Biochemist: The starting design is a nanobody against a response regulator receiver protein from Geobacteraceae.

Target: MKKQRILVIDDDQTITTLLEGILEWAGFEVCLAGNAAEANKYIWDGVKPALIILDVMMPFLSGEKVAEIYKSNEATRDIPILYASAKSEGELQALVELTGACGYLQKPFGASRVVAAVRKILG

Nanobody: EVQLVESGGGLVQPGGSLTLSCAASGFSIINAMMAWYRQAPGKKRELVAFIEDNGDTLYMDSVKGRFTISRDNAKNSVYLQMNSLRAEDTAVYYCAAFDILLRRQSWGQGTLVTVSS

Predicted starting complex, target first:
């Protein structure tokens, strides 16, 4: 497998479109989901992602809750999670520590910050 | 109303050059991330070149060294200089603008570039 898969879970199509372009440029395979339910096919129906980029403020089921679910399941608990959110850095750091995520991207972000954050986790 | 209007496409021979222009109206590009995408028939739309509000750029590998994206905030416009064109560069080229905080993406209608002998 030459390309690592990144799953982006975000209800904002501006974010998912932007991340898809940047991450494909950086050499990753990208899967997009607007919510956790849509994400299930990329987790259960094939090669699991090497990283999940997860929006915090989503309708119906927040990113914090989604992260908690993935960390509680043997099949998904080892997948690194990177939050993407407009929350303050202090709030995001607290969320990382609470949920066991690997880090965060504060919105708004540019291409260099995205790639650096992902490379820090995946190499 | 937010609009992006592309121009400058056309028919060109391999090795030729074109300059694409994208004029924005209804918003200022000064704080937007701007991009050119392209879509060949039957293929997924793909990122060609990207320029951030601070002027930092990135390019897909196959166009690096041949294409140059630039922005002119005073004219509210973005450009793609395309040199050494190849048949595989044939596509509809779209200008896009991204504003993360406003949750807004805007797309032009596209301009066709055909590279053919």
């Amino acid at each position: 497998m030459k390309k690592q898969r990144i799953l982006v879970i975000d209800d904002d199509q501006t974010i998912t479109t932007l991340l898809e372009g940047i991450l494909e440029w950086a050499g990753f395979e990208v899967c997009l989901a607007g919510n956790a339910a849509e994400a299930n096919k990329y987790i259960w129906d094939g090669v699991k992602p090497a990283l999940i980029i997860l929006d915090v403020m989503m309708p119906f089921l927040s990113g914090e809750k989604v992260a908690e679910i993935y960390k509680s399941n043997e099949a998904t608990r080892d997948i690194p999670i990177l939050y993407a959110s407009a929350k303050s850095e202090g709030e995001l750091q607290a969320l990382v520590e609470l949920t066991g995520a690997c880090g965060y991207l504060q919105k708004p972000f540019g291409a260099s910050r995205v790639v650096a954050a992902v490379r820090k986790i995946l190499g | 109303e937010v609009q992006l209007v592309e121009s400058g496409g056309g028919l060109v021979q391999p090795g030729g050059s074109l300059t694409l222009s994208c004029a924005a109206s209804g918003f200022s590009i000064i704080n937007a991330m701007m991009a050119w995408y392209r879509q060949a028939p039957g293929k997924k739309r793909e990122l060609v070149a990207f320029i951030e509000d601070n002027g930092d750029t990135l390019y897909m590998d196959s166009v690096k060294g041949r294409f140059t994206i630039s922005r002119d905030n005073a004219k509210n416009s973005v450009y793609l200089q395309m040199n050494s064109l190849r048949a595989e560069d044939t596509a509809v080229y779209y200008c896009a603008a991204f504003d993360i905080l406003l949750r807004r993406q805007s797309w032009g209608q596209g301009t066709l570039v055909t590279v053919s002998s």

How does it sit?

Structural biologist: All structures and binding effects here are computed, not measured. Numbering is sequential along each chain, with no antibody scheme. In the binder's CDR3, Phe98 and Ile100 rest against the target's helical Leu18 and nearby residues, while Arg103, Arg104 and Gln105 hydrogen-bond to the start of that helix. CDR2 meets target Trp25 and Ala111, and framework Lys44 forms salt bridges with target Glu20 and Glu24.

Biochemist: What does tyrosine 59 to glycine do, in CDR2?

Structural biologist: It comes out ahead in the prediction and becomes the running best. A backbone hydrogen bond to target Trp25 disappears, and binder Met60 settles against that ring. Glycine's flexibility may let this stretch sit more comfortably.

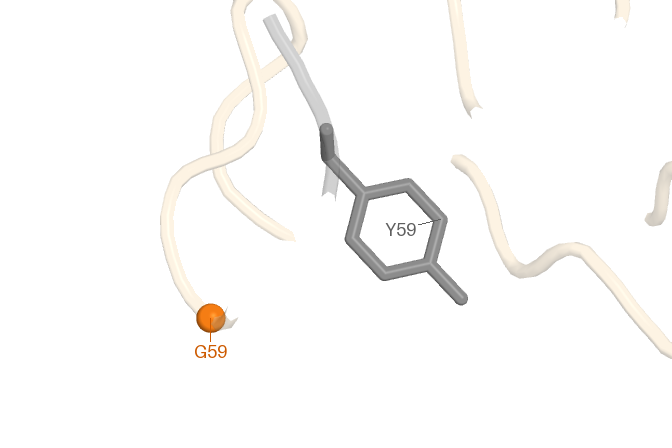
Tyrosine 59 to glycine, with the old binder overlaid on the new pose; close-ups show old side chains gray, new ones orange and target residues blue, though none is near enough here. Only one of the repeated predictions is pictured each time, with dashes for its possible hydrogen bonds; some don't hold up in repeat predictions, and the text doesn't count them.

Biochemist: And glutamate 52 to aspartate, in the same loop?

Structural biologist: The prediction puts it level, so glutamate stays. The shorter acid loses a hydrogen bond to the backbone of target Ala111 and only grazes Gly110, suggesting that bond is dispensable.

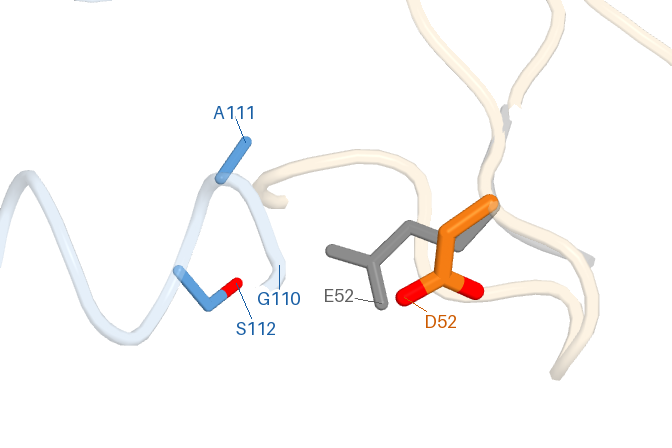
Glutamate 52 to aspartate, beside target Gly110, Ala111 and Ser112.

Biochemist: What about phenylalanine 50 to isoleucine, also in CDR2?

Structural biologist: That design comes out ahead in the prediction and is carried forward. Isoleucine keeps the contact with target Ala111 and adds Ile22, while binder Gln105 gains packing against target Thr14. A smaller aliphatic group may fit these helices better than a ring.

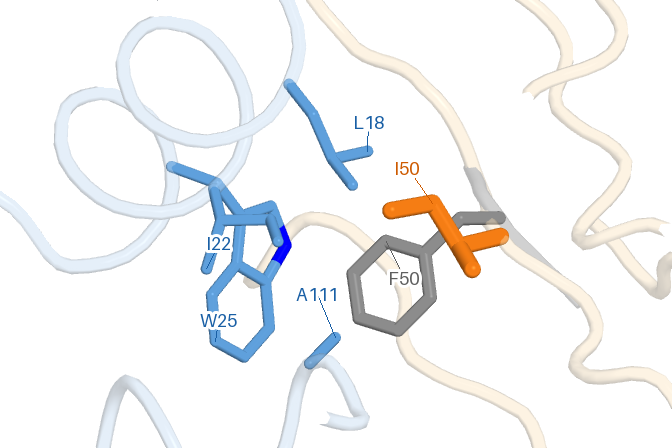
Phenylalanine 50 to isoleucine, among target Leu18, Ile22, Trp25 and Ala111.

Biochemist: Suppose we now return glycine 59 to tyrosine?

Structural biologist: It falls far behind the running best in the prediction. Glycine only brushes target Trp25, whereas tyrosine restores the backbone hydrogen bond. The bond apparently does not repay whatever tyrosine costs here.

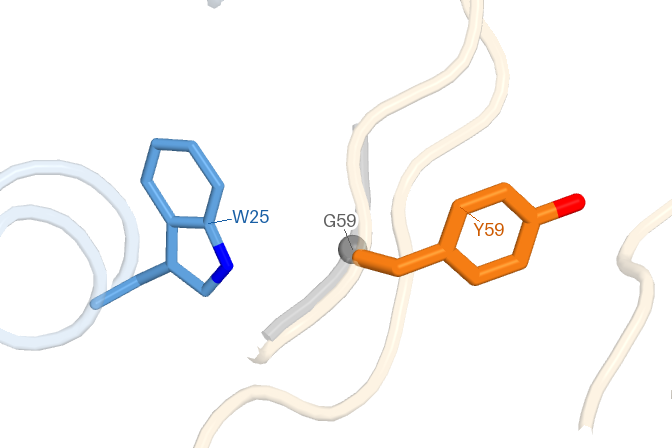
Glycine 59 to tyrosine, next to target Trp25.

Biochemist: In CDR1, how does methionine 33 to valine fare?

Structural biologist: Valine comes out behind in the prediction. Methionine spans target Leu18 and Gly110, while the short, branched replacement scarcely reaches Leu18. Length seems useful for bridging the target's helix and loop.

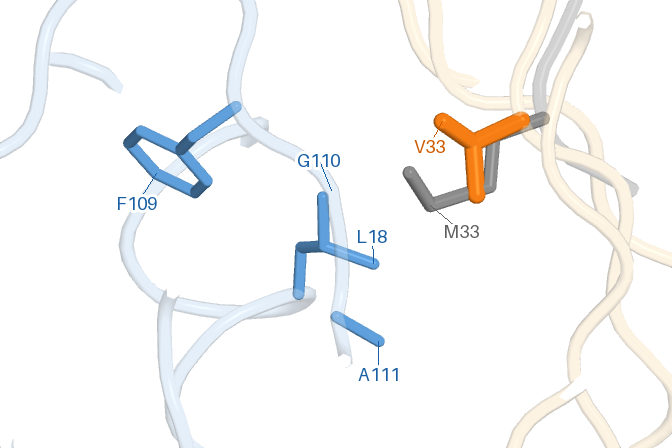
Methionine 33 to valine, near target Leu18 and Gly110.

Biochemist: And leucine 58 to histidine, in CDR2?

Structural biologist: The prediction places it far behind. Leucine lies against target Ile22, Trp25 and Ala111; histidine trades Ile22 for Ser112, and binder Gln105 loses its packing against target Thr14. A polar ring probably suits this greasy patch poorly.

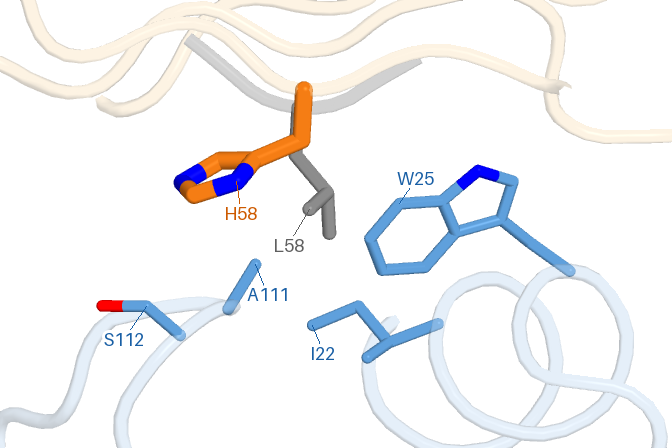
Leucine 58 to histidine, with target Ile22, Trp25, Ala111 and Ser112.

Biochemist: What happens with phenylalanine 98 to tyrosine, in CDR3?

Structural biologist: It comes out far behind in the prediction. Phenylalanine covers target Thr17 and Leu18, but tyrosine cannot be placed reliably. Burying a hydroxyl can be costly, though there are no dependable contacts to support that explanation.

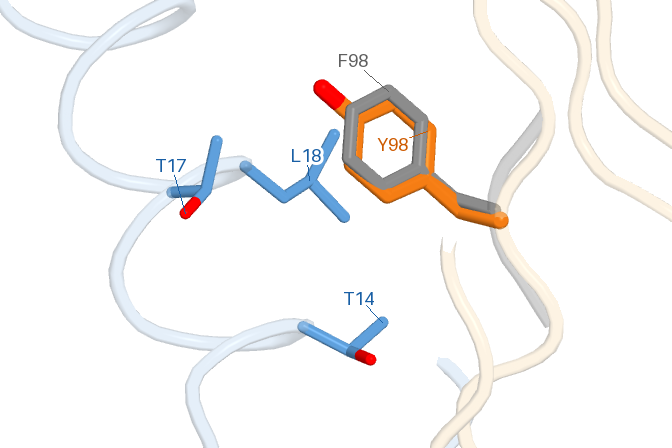
Phenylalanine 98 to tyrosine, by target Thr14, Thr17 and Leu18.

Biochemist: And phenylalanine 98 to methionine?

Structural biologist: This too lands far behind in the prediction. Methionine merely skims target Thr14 and Thr17, giving up the ring's packing on Thr17 and Leu18. Together, the two mutations suggest a need for a broad, flat, wholly nonpolar side chain.

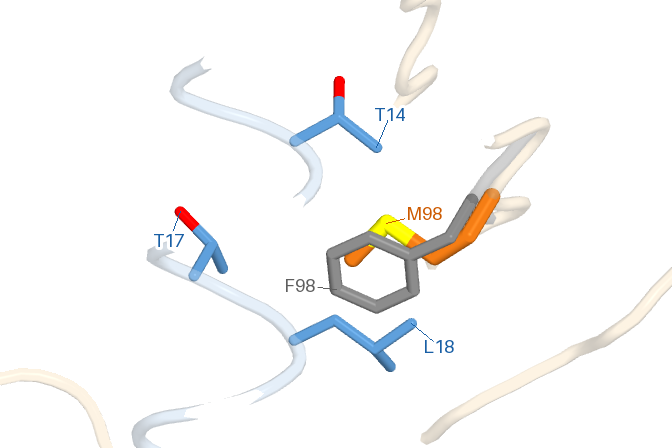
Phenylalanine 98 to methionine, by target Thr14, Thr17 and Leu18.

Biochemist: Further along CDR3, what of isoleucine 100 to valine?

Structural biologist: In the prediction, it comes out behind. Isoleucine nestles between Ile15 and Leu18 on the target's helix and Lys107, Pro108 and Phe109 on its loop. Valine, one carbon smaller, retains only Ile15 and Lys107, and probably underfills the space.

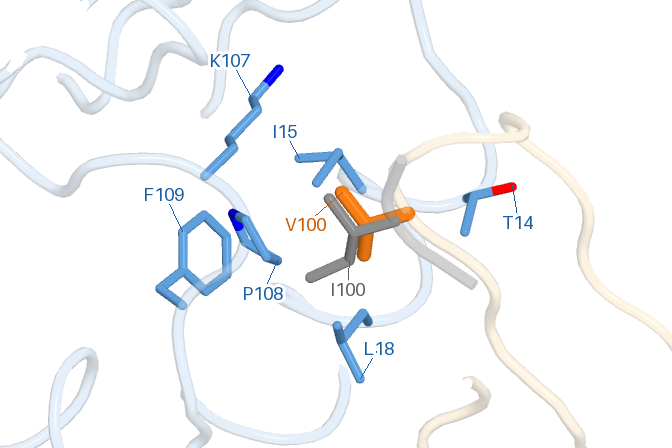
Isoleucine 100 to valine, among target Ile15, Leu18, Lys107, Pro108 and Phe109.

Biochemist: How about methionine 33 to phenylalanine?

Structural biologist: That design ends up behind in the prediction. The ring keeps target Gly110 but exchanges Leu18 for Phe109, and binder Ile100 loses its own contact with Phe109. The two binder side chains may be competing for room.

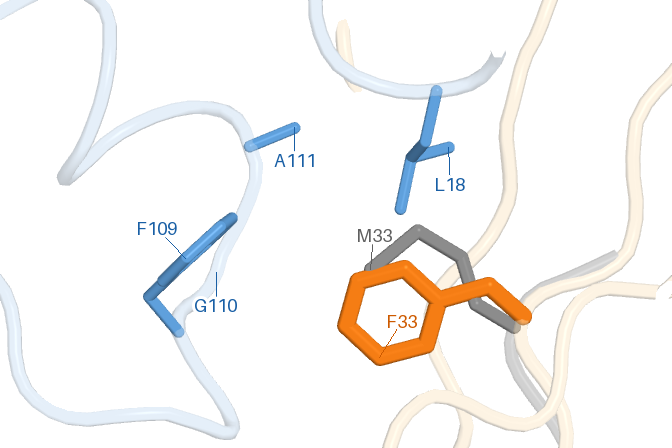
Methionine 33 to phenylalanine, near target Leu18, Phe109 and Gly110.

Biochemist: What does glycine 59 to leucine give?

Structural biologist: A design that comes out behind in the prediction. The backbone hydrogen bond to target Trp25 returns, and binder Gln105 gains one to target Thr14, so contacts alone do not explain the loss. As with tyrosine, giving up glycine's flexibility or small size may be the cost.

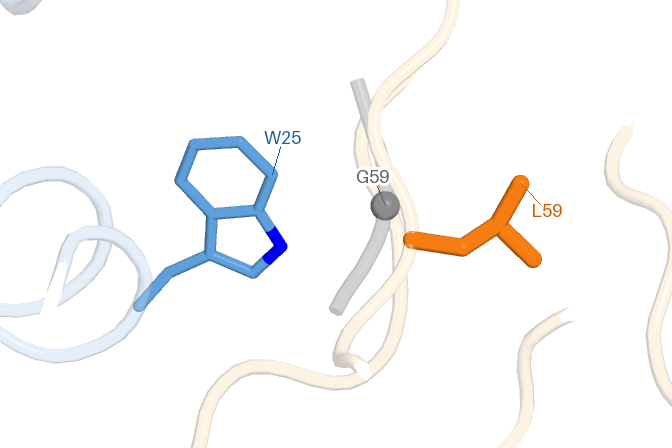
Glycine 59 to leucine, next to target Trp25.

Biochemist: And isoleucine 100 to tryptophan?

Structural biologist: Tryptophan is far behind in the prediction. It touches the same target residues as isoleucine, so its partners offer no explanation. Its large, rigid ring may strain the fit between helix and loop.

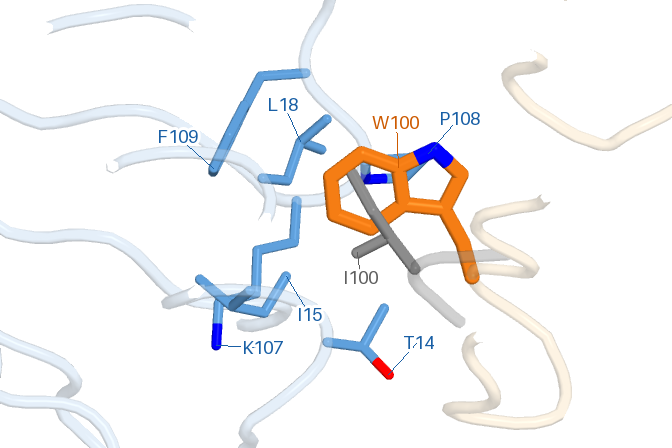
Isoleucine 100 to tryptophan, among target Ile15, Leu18, Lys107, Pro108 and Phe109.

Biochemist: What about glutamine 105 to tyrosine, in CDR3?

Structural biologist: It comes out far behind in the prediction. Glutamine hydrogen-bonds to target Thr17 and the backbone of Gln13; tyrosine loses both bonds and lies against Ile15 and Pro108 instead. Binder Ile100 also loses target Ile15 and Lys107, and binder Leu47 loses target Ile22, suggesting a wider disturbance.

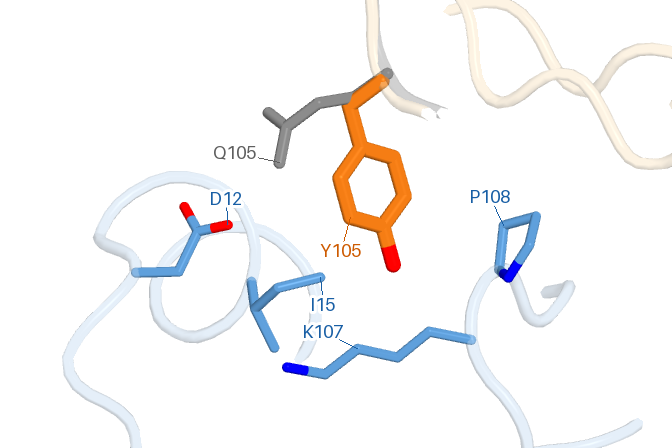
Glutamine 105 to tyrosine, with the old binder overlaid on the new pose, near target Asp12, Ile15, Lys107 and Pro108.

Biochemist: How does isoleucine 50 to valine compare?

Structural biologist: The two come out about even in the prediction, and isoleucine stays. Valine loses target Ile22 and hardly reaches Ala111. Isoleucine's advantage over phenylalanine may therefore owe more to removing the ring than to touching Ile22.

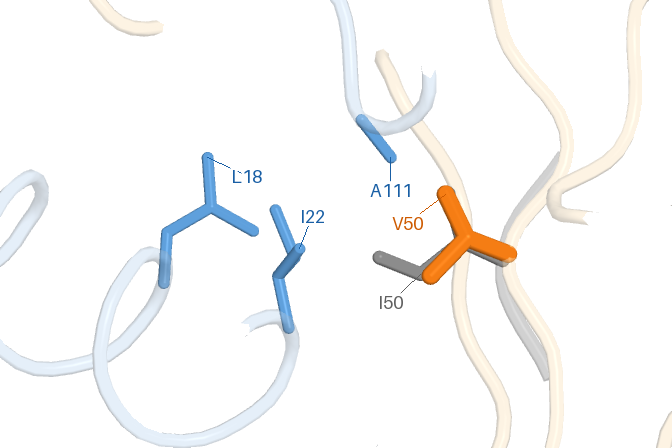
Isoleucine 50 to valine, with target Leu18, Ile22 and Ala111.

Biochemist: And leucine 101 to glutamate, in CDR3?

Structural biologist: It draws level in the prediction, leaving the running best unchanged. Either side chain leans on target Pro108. Glutamate's carbon stem may supply that contact while its charge stays in water.

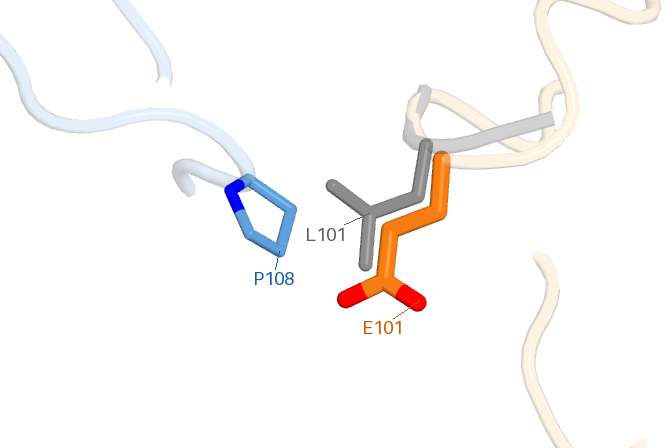
Leucine 101 to glutamate, beside target Pro108.

Biochemist: What happens with isoleucine 100 to arginine?

Structural biologist: The prediction leaves it far behind. Arginine keeps target Ile15 and Leu18 and hydrogen-bonds to the backbone of Phe109, but loses the packing along Lys107, Pro108 and Phe109. The bond probably cannot offset that loss and a charge in nonpolar surroundings.

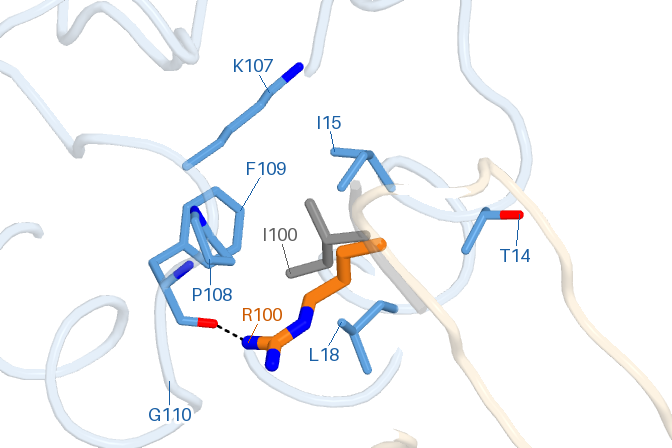
Isoleucine 100 to arginine, among target Ile15, Leu18, Lys107, Pro108 and Phe109.

Biochemist: And aspartate 56 to lysine, in CDR2?

Structural biologist: Lysine comes out ahead in the prediction and joins the running best. Aspartate has no lasting contact, whereas lysine rests against target Ser112, as binder Leu58 now does too. Binder Gln105 loses its packing against target Thr14. The longer reach may explain the gain; reversing the charge could also matter, though no new salt bridge appears.

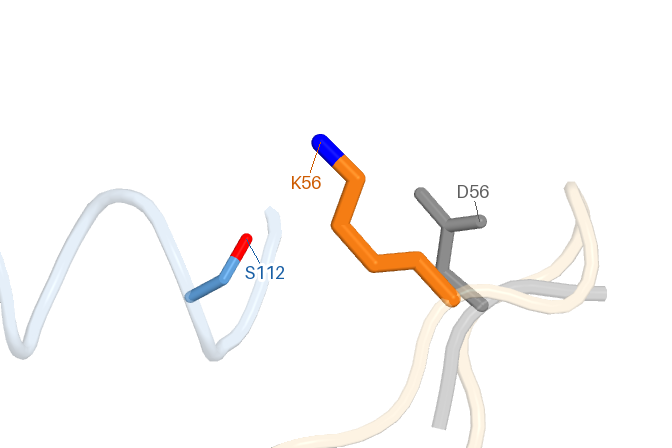
Aspartate 56 to lysine, beside target Ser112.

Biochemist: What does methionine 33 to histidine do?

Structural biologist: It puts the design far behind in the prediction. Histidine lies against target Phe109 and Gly110 and hydrogen-bonds to the Gly110 backbone, but leaves Leu18. Binder Gln105 regains packing on target Thr14 while losing its bond to Thr17. As with valine and phenylalanine, reduced contact with Leu18 may be the problem.

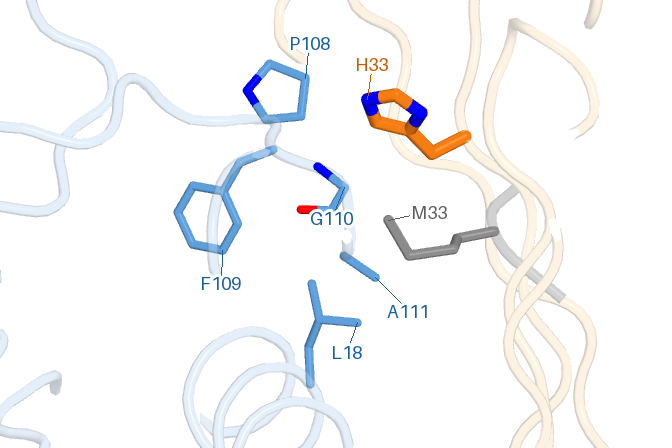
Methionine 33 to histidine, near target Leu18, Phe109 and Gly110.

Biochemist: How about aspartate 53 to serine, in CDR2?

Structural biologist: It comes out level in the prediction, so aspartate remains. Neither residue makes a persistent contact with the target, which fits the lack of effect.

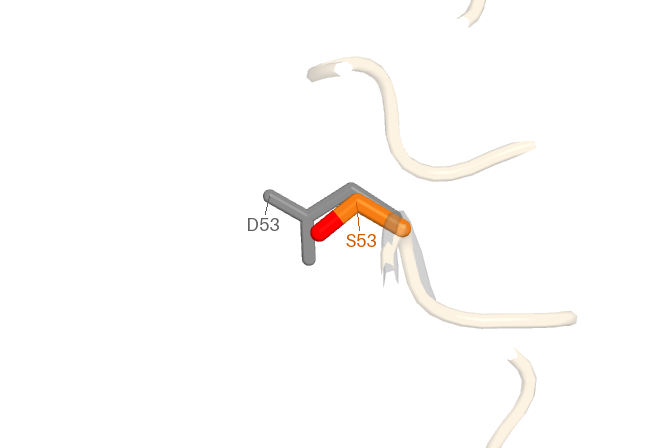
Aspartate 53 to serine, with no target residue close enough to draw.

Biochemist: Which design is best overall?

Structural biologist: The one combining tyrosine 59 to glycine, phenylalanine 50 to isoleucine and aspartate 56 to lysine. It comes out far ahead of the start in the prediction, with a confidently modelled interface.

Its sequence is: EVQLVESGGGLVQPGGSLTLSCAASGFSIINAMMAWYRQAPGKKRELVAIIEDNGKTLGMDSVKGRFTISRDNAKNSVYLQMNSLRAEDTAVYYCAAFDILLRRQSWGQGTLVTVSS

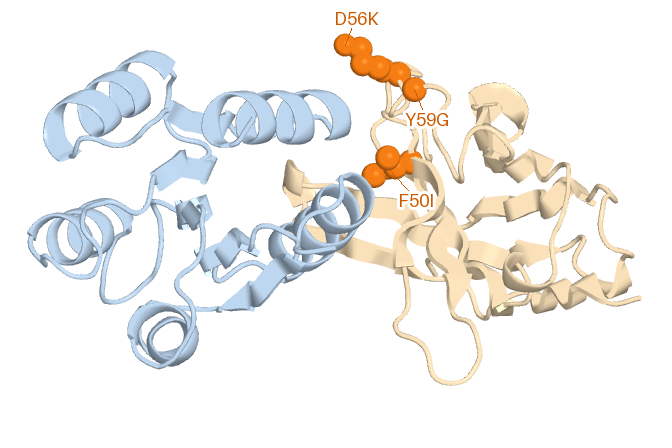
The whole final complex, with the target pale blue, the binder pale orange and side chains that differ from the start as orange spheres.

Biochemist: So what does this target want from a binder?

Structural biologist: The predictions favor closely fitted nonpolar side chains around target Leu18 and the loop from Lys107 to Gly110. On the binder, that means phenylalanine's flat ring at 98, medium-sized isoleucine at 100 and long, flexible methionine at 33. Beside them, glutamine at 105 supplies hydrogen bonds. Binder Lys44 and Arg103 retain salt bridges, though no mutation tests their worth.

In CDR2, the predictions favor leucine at 58 against target Ile22, Trp25 and Ala111, a compact aliphatic residue at 50, glycine at 59, and lysine at 56 reaching target Ser112. Binder positions 52, 53 and 101 tolerate the substitution tried at each.

They disfavor polar or charged replacements at 33, 58, 98 and 100, shortening to valine at 33 or 100, methionine at 98, leucine or tyrosine at 59, and bulky rings at 33, 50, 100 and 105, even where the mutation brings a new hydrogen bond.